Researcher: Which surface does this nanobody cover on its target, a DUF1573 domain-containing protein from Bacteroidota?

Target: MKHFWLRSFTWPLLLFFAIHTDGALVRWTNGTEHDFGELRLGRTAVHRFVFENTTSEPIVLQTVRTECGCTVADWSEEPIRPQQKSEVVIEFHADQSGYFRKKIKVYFDRQRRAELLWISGTVQ

Starting nanobody: QVQLVESGGGLVQAGGSLRLSCAASGFTFSEYSMYWYRQAPGKEREWVAAILSDGDSAEYADSVKGRFTISRDNAKNTVYLQMNSLKPEDTAVYYCYVFGKGKYWGQGTQVTVSA

Predicted starting complex, target first:
């Protein structure tokens, strides 16, 4: 009978410090998908994907890759400070009729995997 | 060579109005959407308004909706920003911007709104 003291549980407290590290690089504050709906052939449409740096370090948006010349991207190349917002501007040129769904890959300096954005709609 | 030259900035009292202009050259102006951005002291540059290459569509940041109007005159290669009901928080350098095969900023024009 007797009597261990609770002093041997300090090990779990060290694990809590390790677990609280933020894992997400950015948060897309207005989503990662945009539906332009119906577009007339020859129209230009624009959407701004807004993100926030959720890390404790500056990040750089290095490049944005699109699937075709019908989709043109713009972004700031300056470092984005912790908790600062920035954007990826997407112009879509409705130069071909029909349904579309296009992937947009966004590459940051601190992450090997691209962030994925999508645009969709129907050109008529 | 692409050039964007802003003008029309100045000092104005709160509640007043200013009209900014951006003269563009070195590209086929009517084929490109045009953008206004602003940067207040100690803050990041932020989007204000866009006028699309289809000629008539305009978009605005929530902070300026109903107060600012973007327009363009393709015959003059010029984009305008009419700013009404100005507030001290509208104080910034305002930049004209275009992108496509490259990214081009104007030099900026200072707008100062006094209380």
């Amino acid at each position: 009978m007797k009597h261990f003291w609770l002093r041997s549980f300090t090990w779990p407290l060290l694990l809590f410090f390790a677990i609280h590290t933020d894992g997400a690089l950015v948060r897309w504050t207005n989503g990662t998908e945009h539906d332009f709906g119906e577009l007339r052939l020859g129209r230009t449409a624009v959407h701004r994907f807004v993100f926030e740096n959720t890390t404790s370090e500056p990040i750089v948006l290095q490049t944005v890759r699109t699937e075709c010349g019908c989709t043109v991207a713009d972004w700031s190349e300056e470092p984005i400070r912790p908790q600062q917002k920035s954007e990826v501007v997407i112009e879509f040129h409705a130069d071909q009729s029909g349904y579309f769904r296009k992937k947009i890959k966004v590459y940051f300096d601190r992450q090997r995997r691209a962030e994925l954005l999508w645009i969709s709609g129907t050109v008529q | 060579q692409v050039q964007l030259v802003e003008s029309g900035g100045g000092l104005v009292q709160a509640g007043g109005s200013l009209r900014l202009s951006c003269a563009a050259s070195g590209f086929t102006f009517s084929e490109y959407s045009m953008y206004w951005y602003r940067q207040a002291p100690g803050k990041e540059r932020e989007w204000v308004a866009a006028i699309l290459s289809d000629g008539d569509s305009a978009e605005y940041a929530d902070s300026v909706k109903g107060r600012f109007t973007i327009s363009r005159d393709n015959a003059k290669n010029t984009v305008y920003l009419q700013m009404n009901s100005l507030k001290p928080e509208d104080t910034a350098v305002y930049y004209c911007y275009v992108f496509g095969k490259g990214k081009y900023w104007g030099q900026g024009t200072q707008v100062t709104v006094s209380a």

Modeller: Mostly a face of strands, where the target's V46, V72 and V89 lie among the charged R43, D74, E87 and E91. All three CDRs and some framework residues meet it. Numbering is sequential along each chain, with no antibody scheme. Nothing here is measured: structures and binding effects are all model predictions.

Researcher: Should I prioritize the binder replacement S33→Y?

Modeller: No, predicted binding falls sharply. S33 in CDR1 hydrogen-bonds to the target's E91, and the tyrosine candidate has no reliable pose. The ring may be too bulky there.

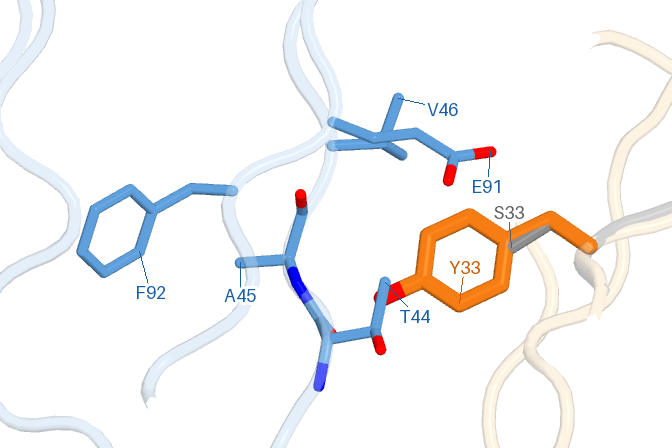
S33→Y overlaid on the earlier pose near V46 and E91, with the old side chain gray, the new one orange and target residues blue. Each close-up shows one of several predicted models, with close polar atoms joined by dashes; some don't hold up in repeat predictions, and the text doesn't count them.

Researcher: How does D54→S + Y97→D affect the favourability of binding?

Modeller: It goes far down in the prediction, with no dependable pose. CDR2's D54 forms a salt bridge with the target's R43, and CDR3's Y97 hydrogen-bonds to its D74. Aspartate could repel D74, but the replacements can't be judged separately here.

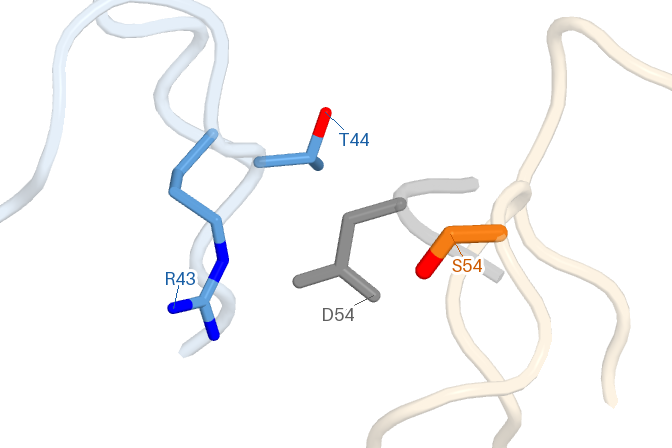
D54→S overlaid on the earlier pose beside the target's R43 and T44.

Researcher: Can I order S33→N + Y35→I without worrying about losing binding?

Modeller: No, expect a large drop. Both original CDR1 residues hydrogen-bond to the target's E91, and Y35 also rests against its V89. Isoleucine cannot make that bond, which may contribute, though the new pose is too uncertain to tell.

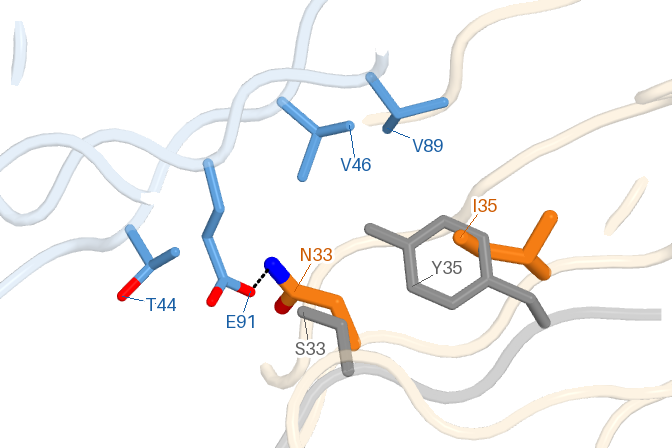
S33→N + Y35→I near the target's V89 and E91.

Researcher: My colleague thinks G55→D + Y97→H binds more poorly than the current lead. Is that true?

Modeller: No, it is predicted to bind more strongly, and becomes the current lead. In CDR2, D55 adds a salt bridge to the target's R43 where glycine had no steady contact. H97 keeps the hydrogen bond to the target's D74 with a smaller ring. The binder's G102 backbone also bonds to D74, while its K103 lets go of D74 and W75. Either replacement could be responsible.

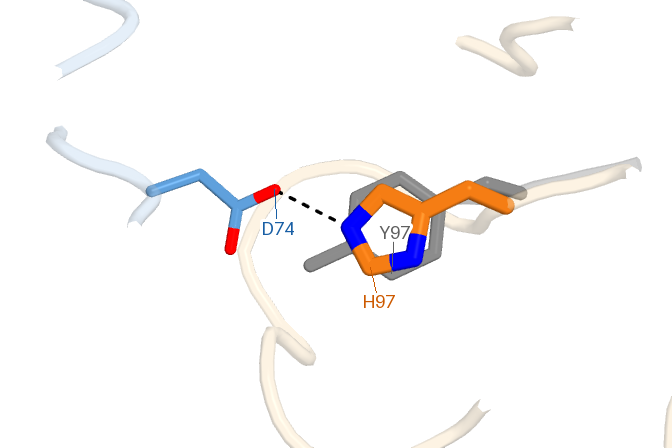
Y97→H beside the target's D74.

Researcher: Would Y35→K bind any differently from the current lead?

Modeller: Yes, far more weakly by prediction, and without a settled pose. Lysine might seem a partner for the target's E91, but it probably cannot match a ring that both covers V89 and presents a hydroxyl to E91.

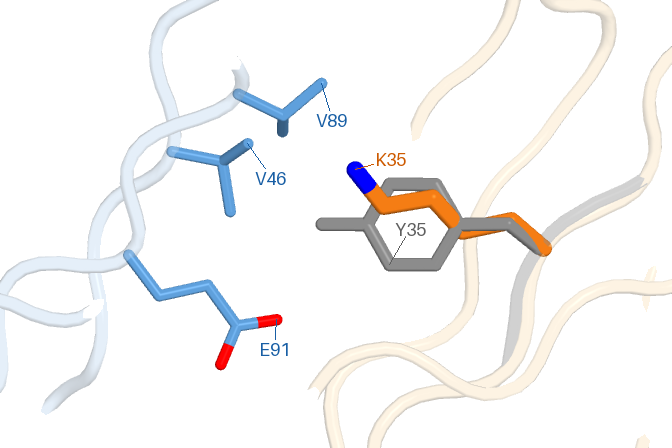
Y35→K overlaid on the earlier pose near the target's V46, V89 and E91.

Researcher: Does Y35→V + G102→H deserve priority?

Modeller: No, modelled binding falls steeply. CDR3's H102 keeps the backbone bond to the target's D74, meets W75 and hydrogen-bonds to E77. V35, however, loses tyrosine's hold on V89 and E91. That loss plausibly outweighs the additions, although neither replacement is isolated.

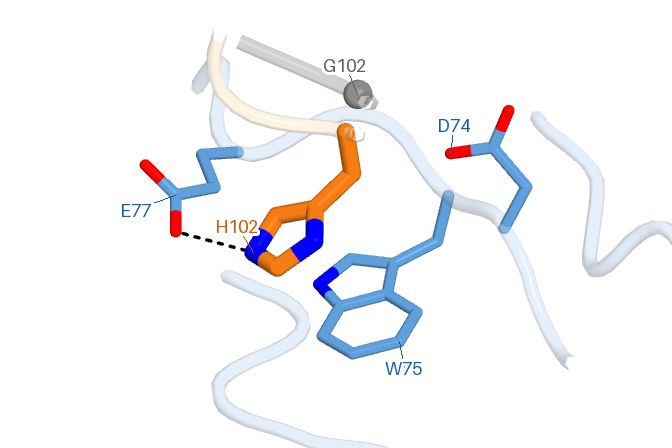
G102→H near the target's D74, W75 and E77.

Researcher: What does D55→N do to the thermodynamics of binding?

Modeller: Predicted favourability goes up, making this the current lead. The salt bridge to the target's R43 gives way to a glancing contact, so contacts don't explain the gain. Perhaps a neutral amide sits more comfortably beside the binder's acidic D54 and D56.

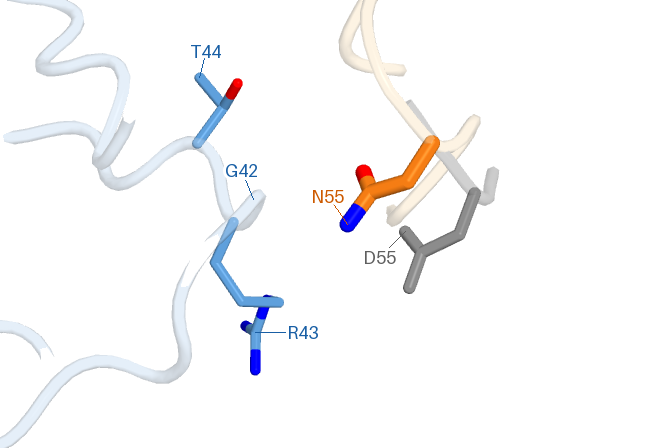
D55→N near the target's G42, R43 and T44.

Researcher: Is D54→S alone safe to order?

Modeller: No, predicted binding drops, so the current lead stands. D54 now lies against the target's T44, and serine makes a hydrogen bond to it instead. The contacts don't account for the decline.

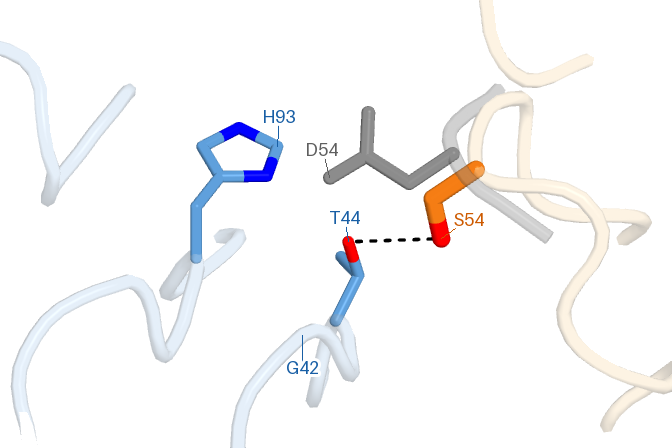
D54→S near the target's G42, T44 and H93.

Researcher: Is my colleague right that S33→P + G100→V binds more poorly?

Modeller: Yes, much more poorly in the model, which finds no trustworthy pose. Proline removes the hydroxyl that bonds to the target's E91. CDR3's G100 bonds through its backbone to the target's D74, and a branched valine may distort that loop.

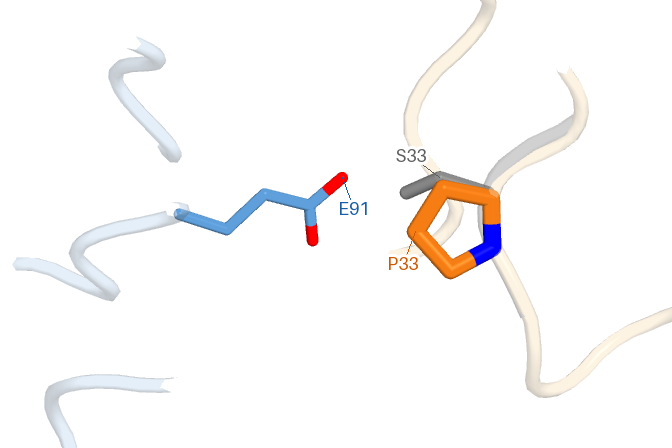
S33→P overlaid on the earlier pose beside the target's E91.

Researcher: Would S33→G + G100→D change binding?

Modeller: Yes, it is predicted to be far weaker. The hydrogen bonds to the target's E91 and D74 both fade to faint contact. Glycine has no hydroxyl to offer, and aspartate brings like charge towards D74; either could matter.

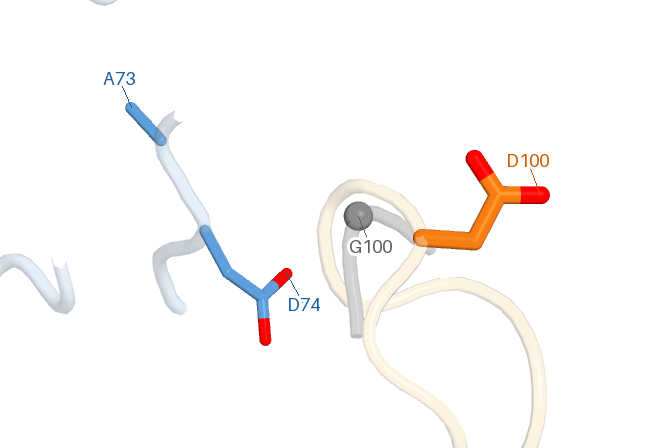
G100→D near the target's A73 and D74.

Researcher: Should I prioritize D54→S + V98→F?

Modeller: Yes, predicted binding rises, and this is now the current lead. S54 goes beyond aspartate's simple contact with the target's T44, hydrogen-bonding to its side chain and backbone and touching R43. The binder's S53 also bonds to T44, and K103 regains D74 and W75, though Y35 leaves V89 and E44 leaves K85. In CDR3, V98 only brushes the target's D74, and F98 has no steady contact. Since D54→S alone fares worse on the same lead, I infer that F98 helps indirectly, perhaps by shaping the loop.

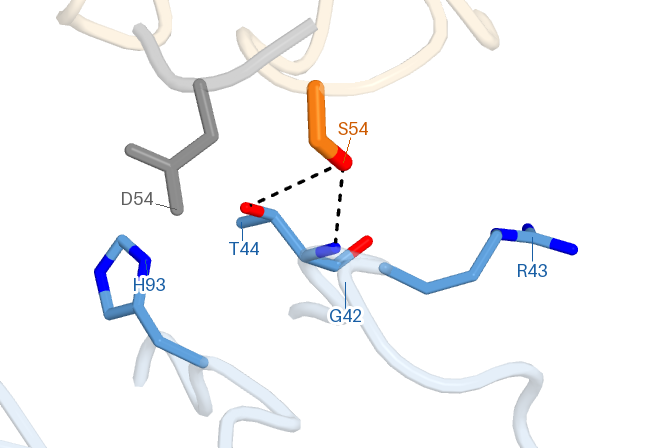
D54→S near the target's R43 and T44.

Researcher: How is favourability affected by N55→D + G102→I?

Modeller: The computed value goes far down, with no credible pose. N55 now leans on the target's R43, while G102 has no steady contact. Aspartate reverses an earlier gain and isoleucine may constrain CDR3, but their shares are unknown.

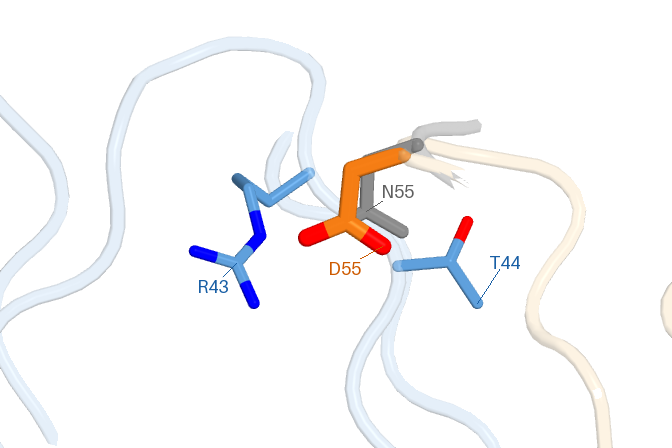
N55→D overlaid on the earlier pose beside the target's R43 and T44.

Researcher: Can I order G100→Q without risking binding?

Modeller: No, a large loss is predicted, and the pose is unresolved. G100 merely grazes the target's V72, so its value probably lies in its small size or backbone freedom. That would also fit the valine and aspartate candidates.

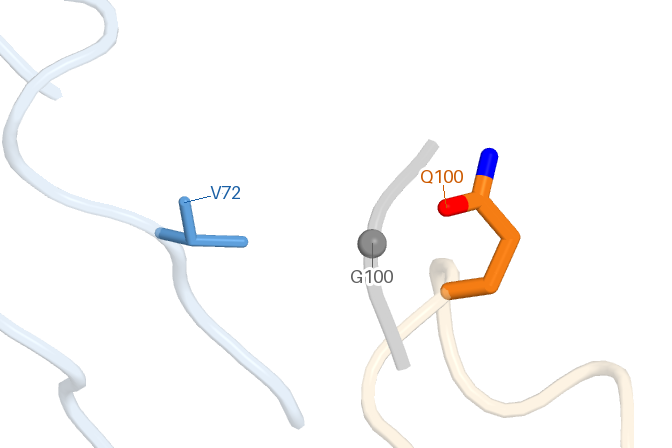
G100→Q overlaid on the earlier pose beside the target's V72.

Researcher: My colleague expects L52→Y + G100→H to bind more poorly. Your opinion?

Modeller: The prediction agrees, by a wide margin, and gives no firm pose. CDR2's L52 nestles against the target's A45 and V46, where tyrosine may be too large. But G100, next to the target's V72, is lost again, which could suffice.

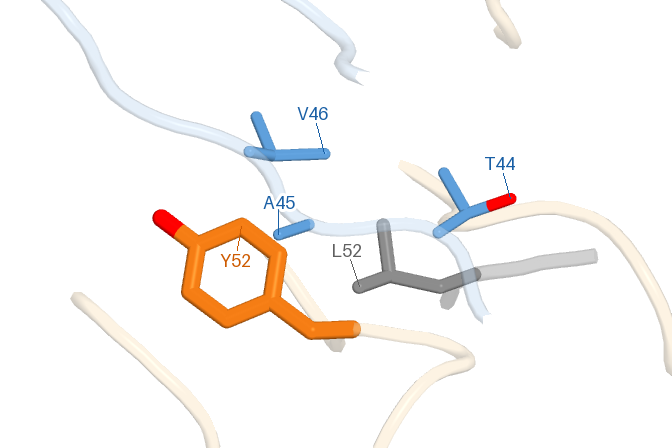
L52→Y near the target's T44, A45 and V46.

Researcher: Would S33→H + N55→Q bind differently?

Modeller: Yes, much more weakly in the model, with no convincing placement. Both side chains grow, possibly disturbing serine's bond to the target's E91 and asparagine's fit against its R43.

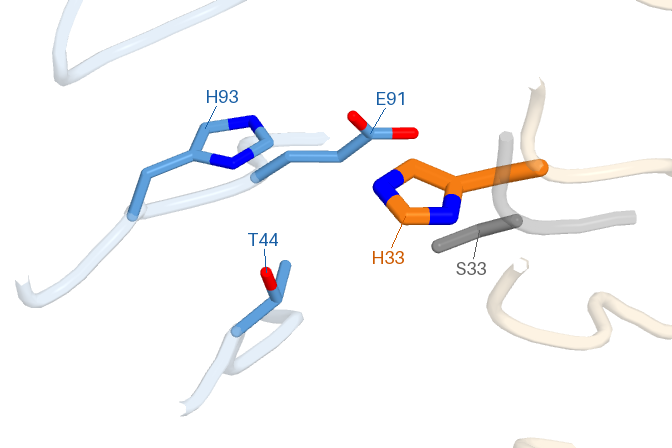
S33→H near the target's T44, E91 and H93.

Researcher: Should L52→G + S54→G be a priority?

Modeller: No, predicted binding falls a long way. G52 retains only a trace of leucine's contact with the target's V46, and G54 loses serine's bonds to T44. The pose shifts: the binder's S33 and Y35 reach T44 and V46, but its Y37 and S53 lose their bonds to E87 and T44. These CDR2 side chains probably help hold it in register.

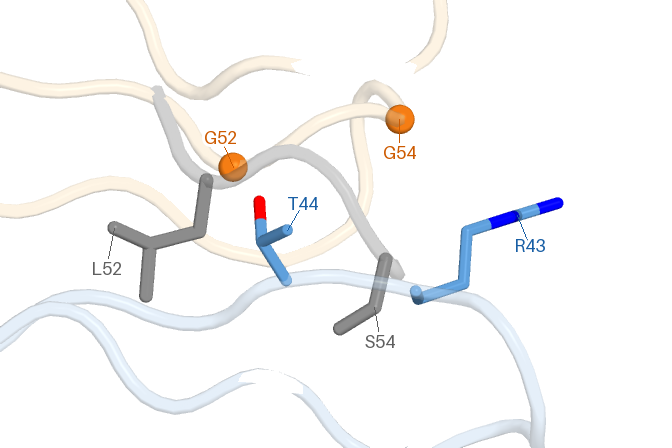
L52→G + S54→G near the target's R43 and T44, with the old binder overlaid on the new pose.

Researcher: How does L52→V + H97→Y affect favourability?

Modeller: It drops greatly in the prediction, leaving the pose uncertain. Valine may fall short of the target's A45 and V46. Tyrosine bonds to the target's D74 in the starting design, as histidine does now, so I can't assume it is the cause.

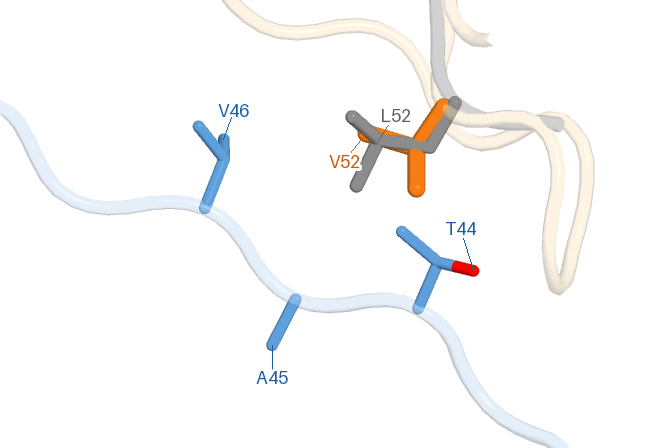
L52→V overlaid on the earlier pose near the target's T44, A45 and V46.

Researcher: Can I order Y35→E + S53→T and keep binding?

Modeller: No, expect a steep loss; no reliable pose emerges. Glutamate replaces a hydrogen-bond donor to the target's E91 with a potentially repulsive charge. Threonine keeps the hydroxyl that CDR2's S53 offers the target's T44, but adds a methyl whose effect isn't isolated.

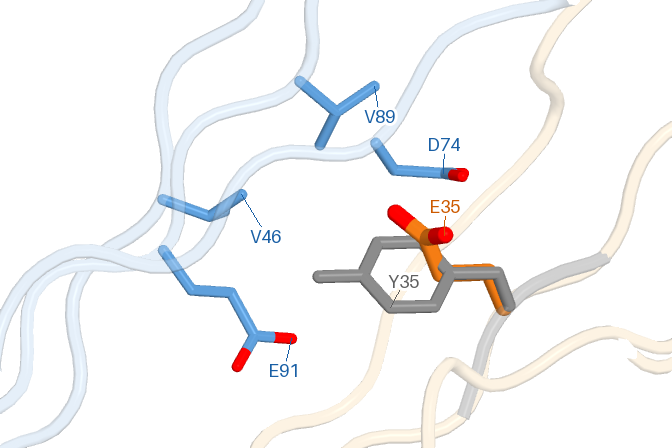
Y35→E overlaid on the earlier pose near the target's V89 and E91.

Researcher: Which design comes out best overall?

Modeller: The one carrying D54→S + G55→N + Y97→H + V98→F. Its predicted binding is far better than the start's, and its modelled interface is confident.

Final nanobody: QVQLVESGGGLVQAGGSLRLSCAASGFTFSEYSMYWYRQAPGKEREWVAAILSSNDSAEYADSVKGRFTISRDNAKNTVYLQMNSLKPEDTAVYYCHFFGKGKYWGQGTQVTVSA

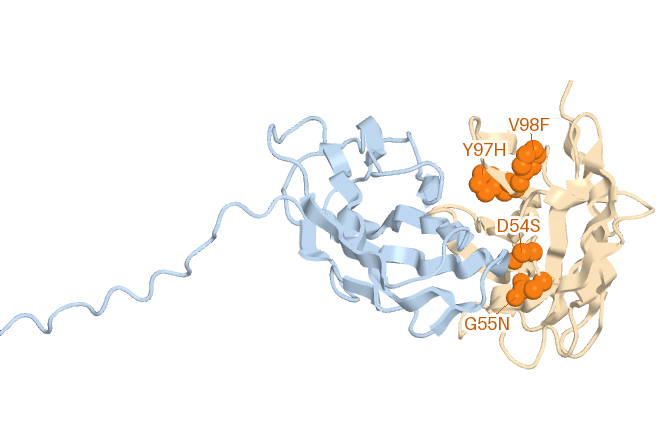
The final complex, with the target pale blue, the binder pale orange and side chains that differ from the start as orange spheres.

Researcher: What does this target want from a binder?

Modeller: The predictions favor hydroxyl donors at binder positions 33 and 35 for the target's E91, one small and one aromatic. In CDR2, they favor leucine at 52 against A45 and V46, serines at 53 and 54 for T44, and neutral asparagine at 55 beside R43, with S54 favored only alongside F98. In CDR3, H97 and K103 engage the target's D74, F99 spans V72 to D74 plus V89 and E91, and position 100 prefers glycine. F99 and the framework contacts, Y37 with the target's E87, E44 with Q84 and W47 with R48, persist but go untested.

The predictions argue against replacing Y35 or G100 and, mostly from paired replacements, against changing S33, resizing L52 or placing acids near the target's D74 and E91.